# Tuning a minibinder against Mesorhizobium RimI

The target is the ribosomal protein S18 acetylase RimI from Mesorhizobium.

Target sequence: MFVRTASERDLPEASRLIGESLHAAYDAIYGADMVDGIARALYSRAALKTAIGRPLSEFLVADDGVAIAGVAFAAAPDDNDRVVDVLGLYVLPALQGRGIGGMLLQELEESFFETERIRLEVDARNLRALGFLEGEGYERKGERREEVLQATLVTLDKSLV

Starting binder: MKKEEKTSEEIVKEIIEFLKEHRSDKKSIKKLAAFLELKARNGGSAEYFQAALDELKEEAKKK

The two are predicted to dock like this:
Amino acid sequence: MFVRTASERDLPEASRLIGESLHAAYDAIYGADMVDGIARALYSRAALKTAIGRPLSEFLVADDGVAIAGVAFAAAPDDNDRVVDVLGLYVLPALQGRGIGGMLLQELEESFFETERIRLEVDARNLRALGFLEGEGYERKGERREEVLQATLVTLDKSLV
Amino acid sequence: MKKEEKTSEEIVKEIIEFLKEHRSDKKSIKKLAAFLELKARNGGSAEYFQAALDELKEEAKKK
Repeated sequence: MFVRTASERDLPEASRLIGESLHAAYDAIYGADMVDGIARALYSRAALKTAIGRPLSEFLVADDGVAIAGVAFAAAPDDNDRVVDVLGLYVLPALQGRGIGGMLLQELEESFFETERIRLEVDARNLRALGFLEGEGYERKGERREEVLQATLVTLDKSLV
Repeated sequence: MKKEEKTSEEIVKEIIEFLKEHRSDKKSIKKLAAFLELKARNGGSAEYFQAALDELKEEAKKK
């Protein structure tokens, strides 16, 4: 298992992987139909191709020599290059709990040389993601409500300096 | 010719309008719209959302 930069050839498999991971994490929270809509609207091959080309960004895959086991991507906001937002971190459900997410996240953290902080936002009901991030040294920094989703969104970050 | 770059939020509104034309459940669209707006605020680029909209439109043409 090794982490490498994604190429366009990875994107069909990455899109499928993200869809599977979203369903496993969020079907019980949002419902399968909404999760399918999210996957099709936000994580299509075309959208991911745009993510690969984004300035001040990294798009990584975990490669087991046969298939992609996970993906991660992050970018600096337009107005602050000392912070990086993780825009996606996904591991195939059957392969979770094997340190793959940690390998991807640690490589993202090392890919941004001028960055002082890295941050994520997670639905509070995704207990697996929250436990994983805290185990990787992330701290909860704030919460906000989204009333239409009936969601509490937790911001976590980690100092890289 | 319109050379002004649309914001992520403006493009998300176009996605929402497109989905209203092509989905039957208004409640489902409202929740999906809220999620898309969160992603626009959390670092999604205008180019990202435009590519997503273009692909949705292309899928509709194949029907």

All structures and binding outcomes here are computed from modelled interfaces, not measured.

## Trial 1: Y48->W

Binder Y48, on helix 3, hydrogen-bonds to the backbone of target L42 and rests against L42, A47 and A51. As a variant of the starting design, Y48->W is a stronger predicted binder and is carried forward. Tryptophan keeps the hydrogen bond and trades target A51 for Y43. Its broader ring probably fills this hydrophobic patch better while still supplying a donor.

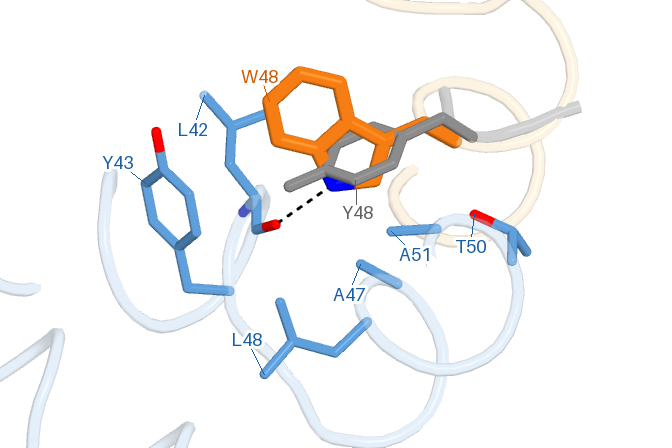
Y48->W near target L42, Y43 and A47, with the old side chain gray, the new one orange and target residues blue. Only one of the repeated predictions is pictured each time, with dashes for its possible hydrogen bonds; a bond that most other predictions lack is treated as absent in the text.

## Trial 2: L36->V

Binder L36, on helix 2, leans on target L42. The L36->V variant, set against the best design so far, is a weaker predicted binder, so leucine stays. Valine makes no steady target contact, probably because it is one carbon too short to reach.

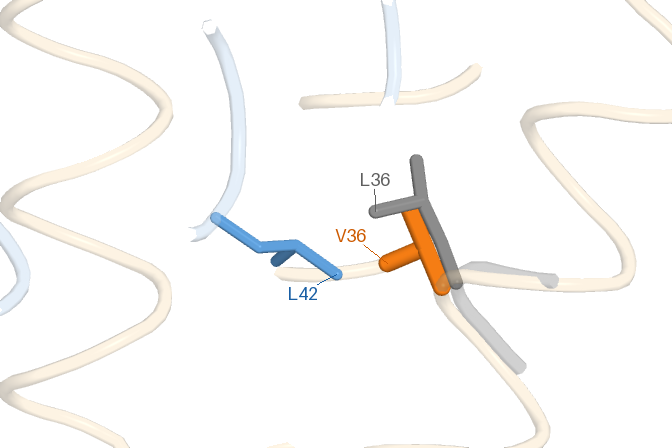
L36->V beside target L42.

## Trial 3: L36->P, L38->F and E47->K

Binder L36 and L38, on helix 2, meet target L42 and L153 respectively, while E47 on helix 3 meets target T50. The predicted call on this trio: far worse, and it is dropped. The variant cannot be placed reliably on the target. Proline may disrupt helix 2, but its effect cannot be separated from the bulkier ring or the charge reversal.

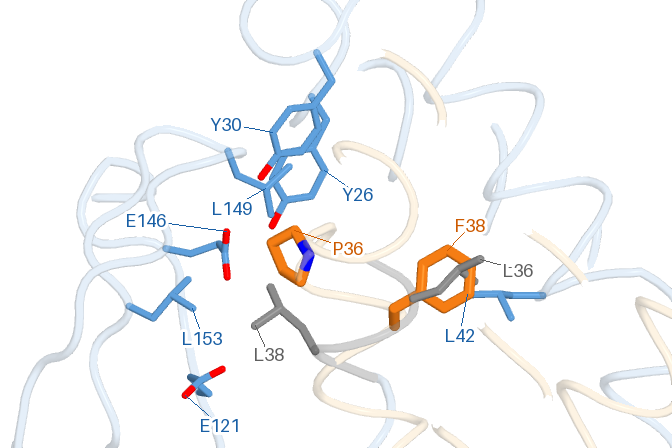
L38->F and L36->P laid onto the earlier design's pose, near target L42, L149 and L153.

## Trial 4: S28->V, F35->H and S45->E

On binder helix 2, S28 has no steady partner, while F35 nestles among target Y30, M34, I38 and L42. Binder loop residue S45 grazes target R54. Looking at these replacements, the predicted binding verdict is strongly unfavorable, and none is kept. No dependable binding arrangement emerges. Putting polar histidine in a greasy pocket is a plausible cause, though it is not tested alone.

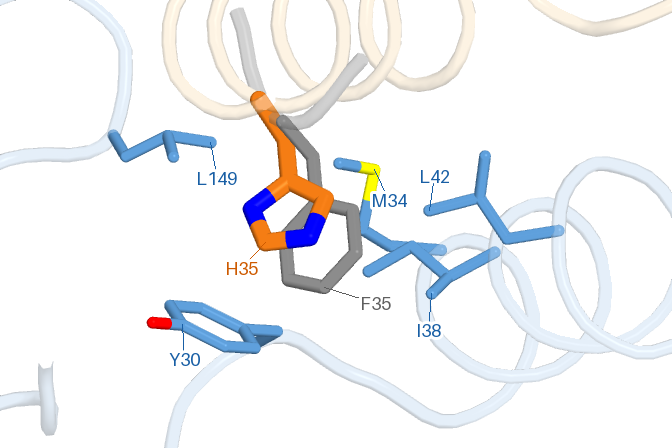
F35->H among target Y30, M34, I38, L42 and L149.

## Trial 5: K30->E, E55->H and K63->R

Binder K30 on helix 2 lies against target V148, E55 on helix 3 brushes target A46, and terminal K63 has no steady contact. It seems that this set, placed in the best design so far, is strongly favorable to predicted binding. All three are carried forward.

H55 now settles against target S44, E30 only skims target V148, and R63 finds no steady partner. The histidine ring may suit the surface at S44, but these modest contact changes do not explain so large a gain, and no single replacement can take the credit.

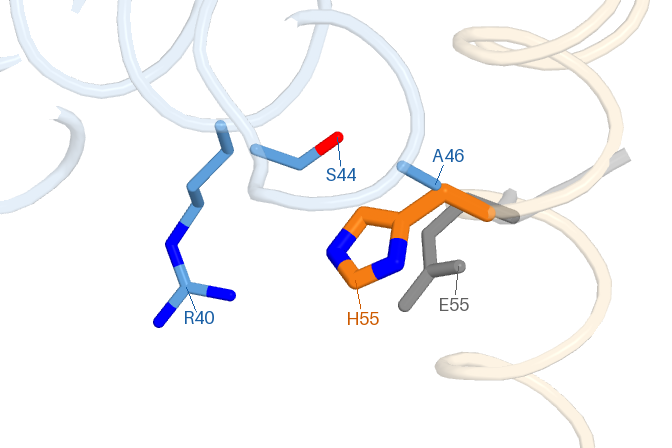
E55->H near target R40, S44 and A46.

## Trial 6: G44->V

Binder G44, in the loop between helices 2 and 3, lightly touches target R54. When it comes to G44->V, predicted binding gets worse, so glycine stays. Valine makes only glancing contact with target L42, R54 and L87. Binder W48 loses its packing against target L42, and binder E59 its salt bridge to target R40. A branched residue may strain the turn and shift helix 3.

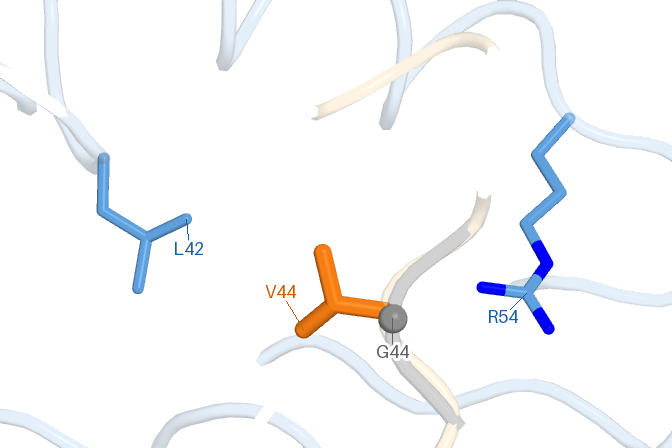
G44->V near target L42 and R54.

## Trial 7: E4->P

Binder E4 sits in the N-terminal loop without a steady target contact. As a variant of the best design so far, E4->P is predicted to be about equally effective, and it is not adopted. Proline finds no partner either, which probably explains why it matters so little.

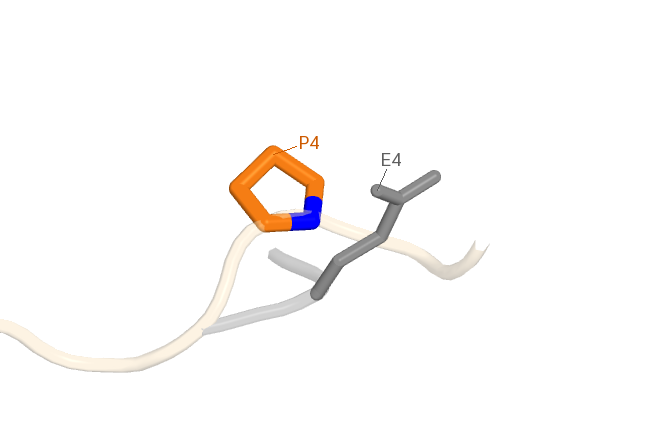
E4->P, with no target residue close enough to draw.

## Trial 8: R23->Q, K39->R and H55->Q

Binder loop residue R23 grazes target D33, K39 on helix 2 skims target L42, Y43 and L87, and H55 rests on target S44. This variant, set against the best design so far, is a much weaker predicted binder and is discarded.

R39 packs against target L42 and hydrogen-bonds to the L87 backbone. However, Q23 has no steady contact, Q55 only brushes target S44 and A46, and binder F35 and L56 lose target Y30 and A41 respectively. The losses may outweigh the new bond, though the blame cannot be assigned to one replacement.

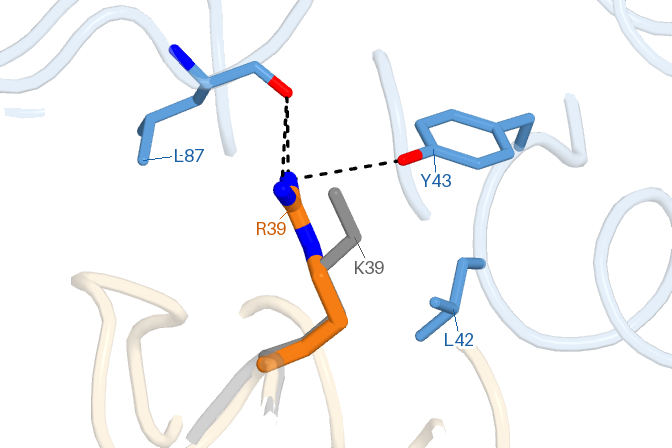
K39->R near target L42, Y43 and L87.

## Trial 9: S45->A

Binder S45, in the loop before helix 3, lies against target R54. The predicted call on S45->A: far worse, so serine stays. Alanine still meets R54, but binder F35 trades target Y30 for L149, and binder L56 loses target A41. Serine often caps the start of a helix, so its hydroxyl may help hold the binder in shape.

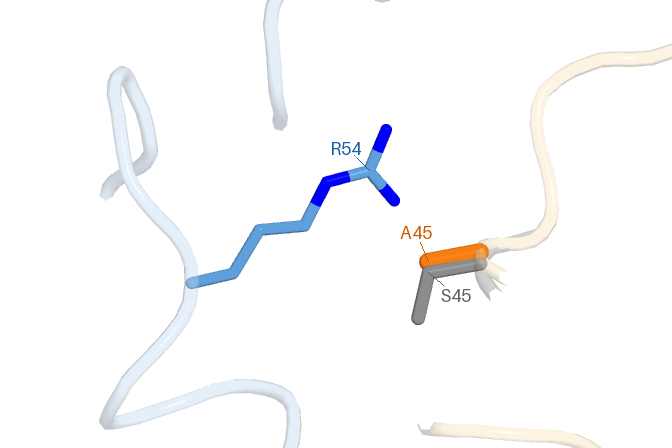
S45->A beside target R54.

## Trial 10: R41->M

Binder R41, on helix 2, sits near another positive charge, target R144. Looking at R41->M, the predicted binding verdict is strongly unfavorable, and arginine is retained. Methionine just reaches R144, and binder L56 loses target A41. Removing a repulsion would ordinarily help, so the local contacts do not explain this result.

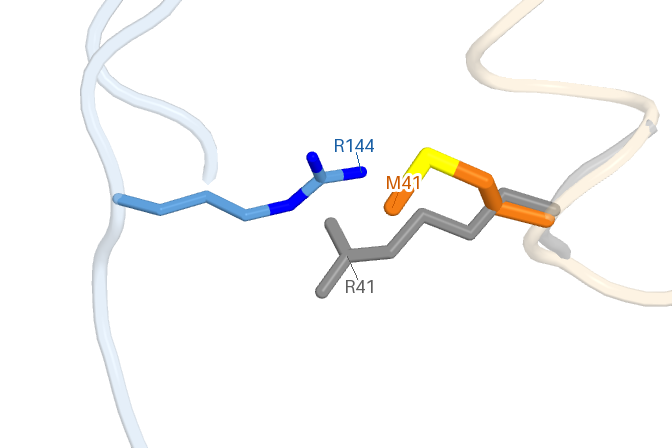
R41->M beside target R144.

## Trial 11: L19->F

Binder L19, on helix 1, has no steady target contact. Placed in the best design so far, L19->F is favorable to predicted binding and is carried forward.

The ring only grazes target G37 and A41. Nearby, however, target D33 gains a salt bridge from binder R23 and a hydrogen bond from binder S28, while binder L32 picks up target M34. The larger side chain may help indirectly, by seating this end of the binder against the target helix.

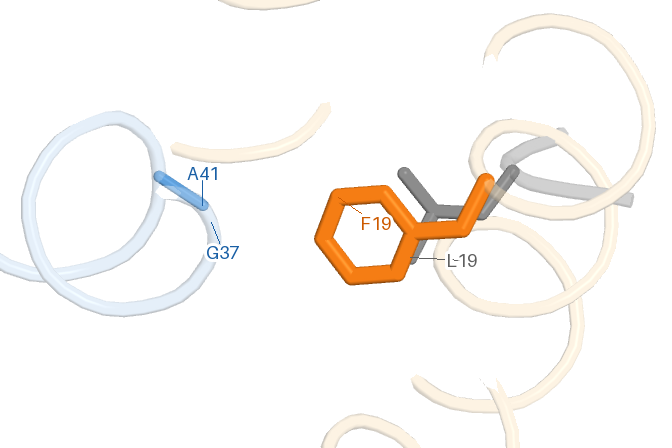
L19->F near target G37 and A41.

## Trial 12: H22->I

Binder H22, at the end of helix 1, has no steady partner on the target. Now, when it comes to H22->I, predicted binding gets worse, so histidine stays. Isoleucine has no partner either, and neighboring R23 loses its salt bridges to target D33 and D36 and its hydrogen bond to the D33 backbone. A beta-branched residue here may redirect the following loop.

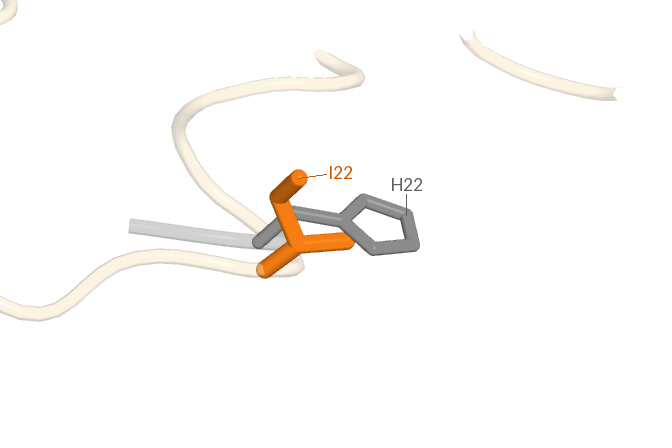
H22->I, with no target residue near enough to show.

## Trial 13: K31->G

Binder K31, on helix 2, lies against target M34 and L149. As a variant of the best design so far, K31->G is a weaker predicted binder and is dropped. Glycine makes only faint contact with target M34, V148 and L149. Lysine's hydrocarbon stem probably supplies useful packing, and glycine may also loosen the helix.

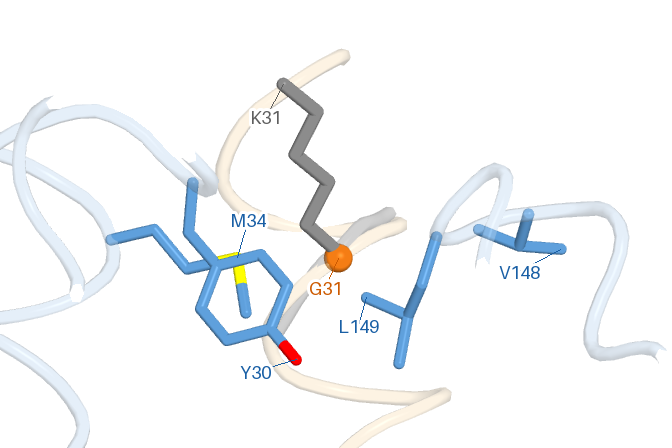
K31->G near target Y30, M34, V148 and L149.

## Trial 14: K39->Q

Binder K39 lightly touches target L42, Y43 and L87. The K39->Q variant, set against the best design so far, is a roughly equivalent predicted binder, and lysine stays. Glutamine only brushes L42, while binder A51 gains target A46 and binder F35 loses target Y30. Neither lysine nor glutamine appears to contribute much here.

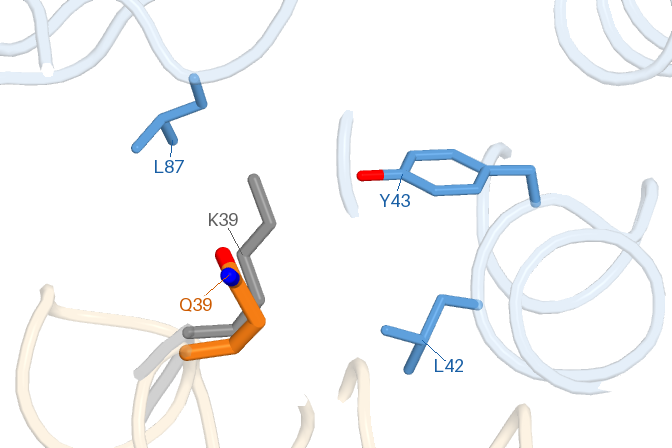
K39->Q near target L42, Y43 and L87.

## Trial 15: A34->S, L38->K and A51->L

On binder helix 2, A34 fits against target V148 and L149, and L38 against target L153. Binder A51, on helix 3, skims target A46, A47 and T50. The predicted call on these three: far worse, and none is kept. The binder's placement becomes uncertain. Polar groups facing a hydrophobic patch could be responsible, as could crowding from the new leucine.

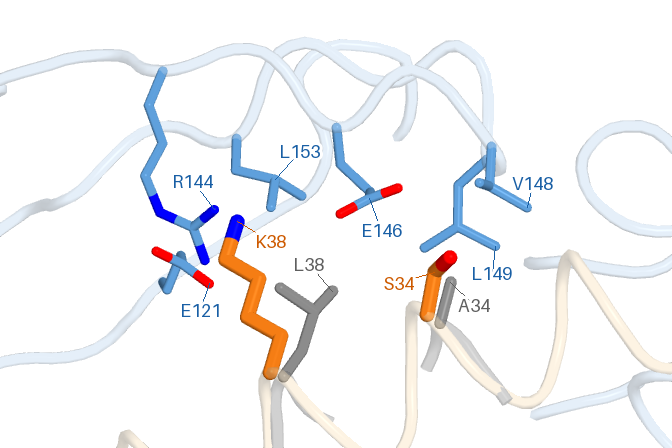
L38->K and A34->S laid onto the earlier design's pose, near target V148, L149 and L153.

## Trial 16: F19->I, R23->M and E59->P

Binder F19 grazes target G37 and A41, R23 forms salt bridges with target D33 and D36, and E59 on helix 3 pairs with target R40. Looking at this set, the predicted binding verdict is strongly unfavorable, so it is discarded.

None of the new residues holds a steady contact, and binder S28 loses its hydrogen bonds to target D33 and M34. Lost charge pairs and a proline in the helix are both plausible causes, but neither is isolated.

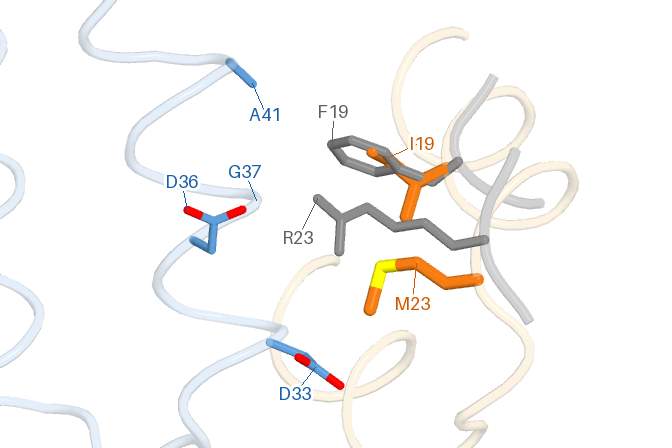
R23->M and F19->I near target D33, D36, G37 and A41.

## Trial 17: W48->Y

Binder W48 lies against target L42, Y43 and A47 and hydrogen-bonds to the L42 backbone. It seems that W48->Y, placed in the best design so far, is strongly unfavorable to predicted binding, so tryptophan stays.

Tyrosine keeps the hydrogen bond but exchanges target Y43 for A51. Although binder F19 and F35 gain contacts, binder L32, A52 and L56 lose target M34, L42 and A41 respectively. Together with trial 1, this suggests that tryptophan's advantage lies in its shape and packing.

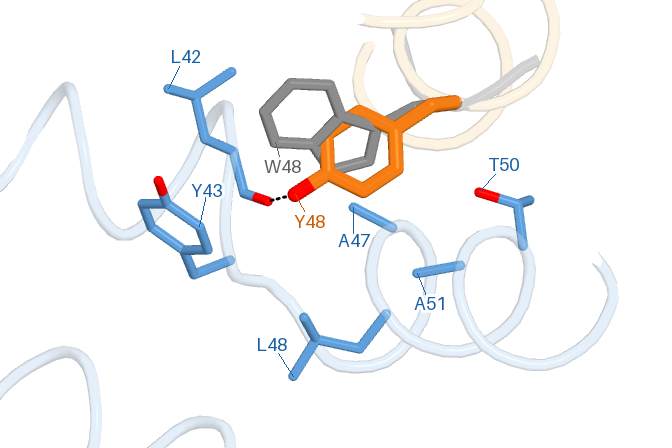
W48->Y near target L42, Y43, A47 and A51.

## The design with Y48->W, K30->E, E55->H, K63->R and L19->F

The overall best comes from trial 11. It is predicted to bind far better than the start, and its interface is modelled with confidence.

Final sequence: MKKEEKTSEEIVKEIIEFFKEHRSDKKSIEKLAAFLELKARNGGSAEWFQAALDHLKEEAKKR

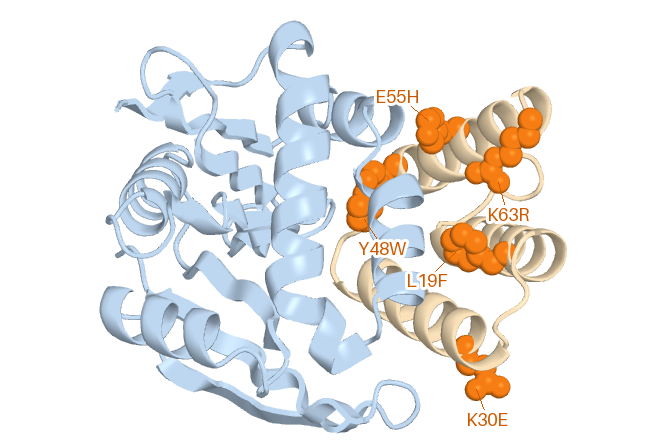
The whole final complex, with the target pale blue, the binder pale orange and side chains that differ from the start as orange spheres.

## What this target wants from a binder

The predictions favor a hydrophobic face over target M34, I38 and L42, supplied by binder L32, F35, L36 and F49. At binder position 48 they prefer tryptophan to tyrosine, with the larger ring reaching target Y43. A second patch, target V148, L149 and L153, is covered by small A34, aliphatic L38 and the stem of K31 on the binder.

Around the edge, the favored design pairs binder R23 with target D33 and D36, and binder E59 with target R40. Binder S28, N42 and the G43 backbone hydrogen-bond to target D33, E121 and R54 respectively. Supporting positions count too: single replacements favor binder F19, H22, G44 and S45 over the alternatives tried, and R41 despite its like-charged neighbor. Binder E30, H55 and R63 are supported only as a group.

The predictions disfavor shortening binder L36 or K31 and disturbing the turn before helix 3. Combinations that put proline in a helix or polar groups on the hydrophobic face also fare poorly, although their individual replacements were not tested alone.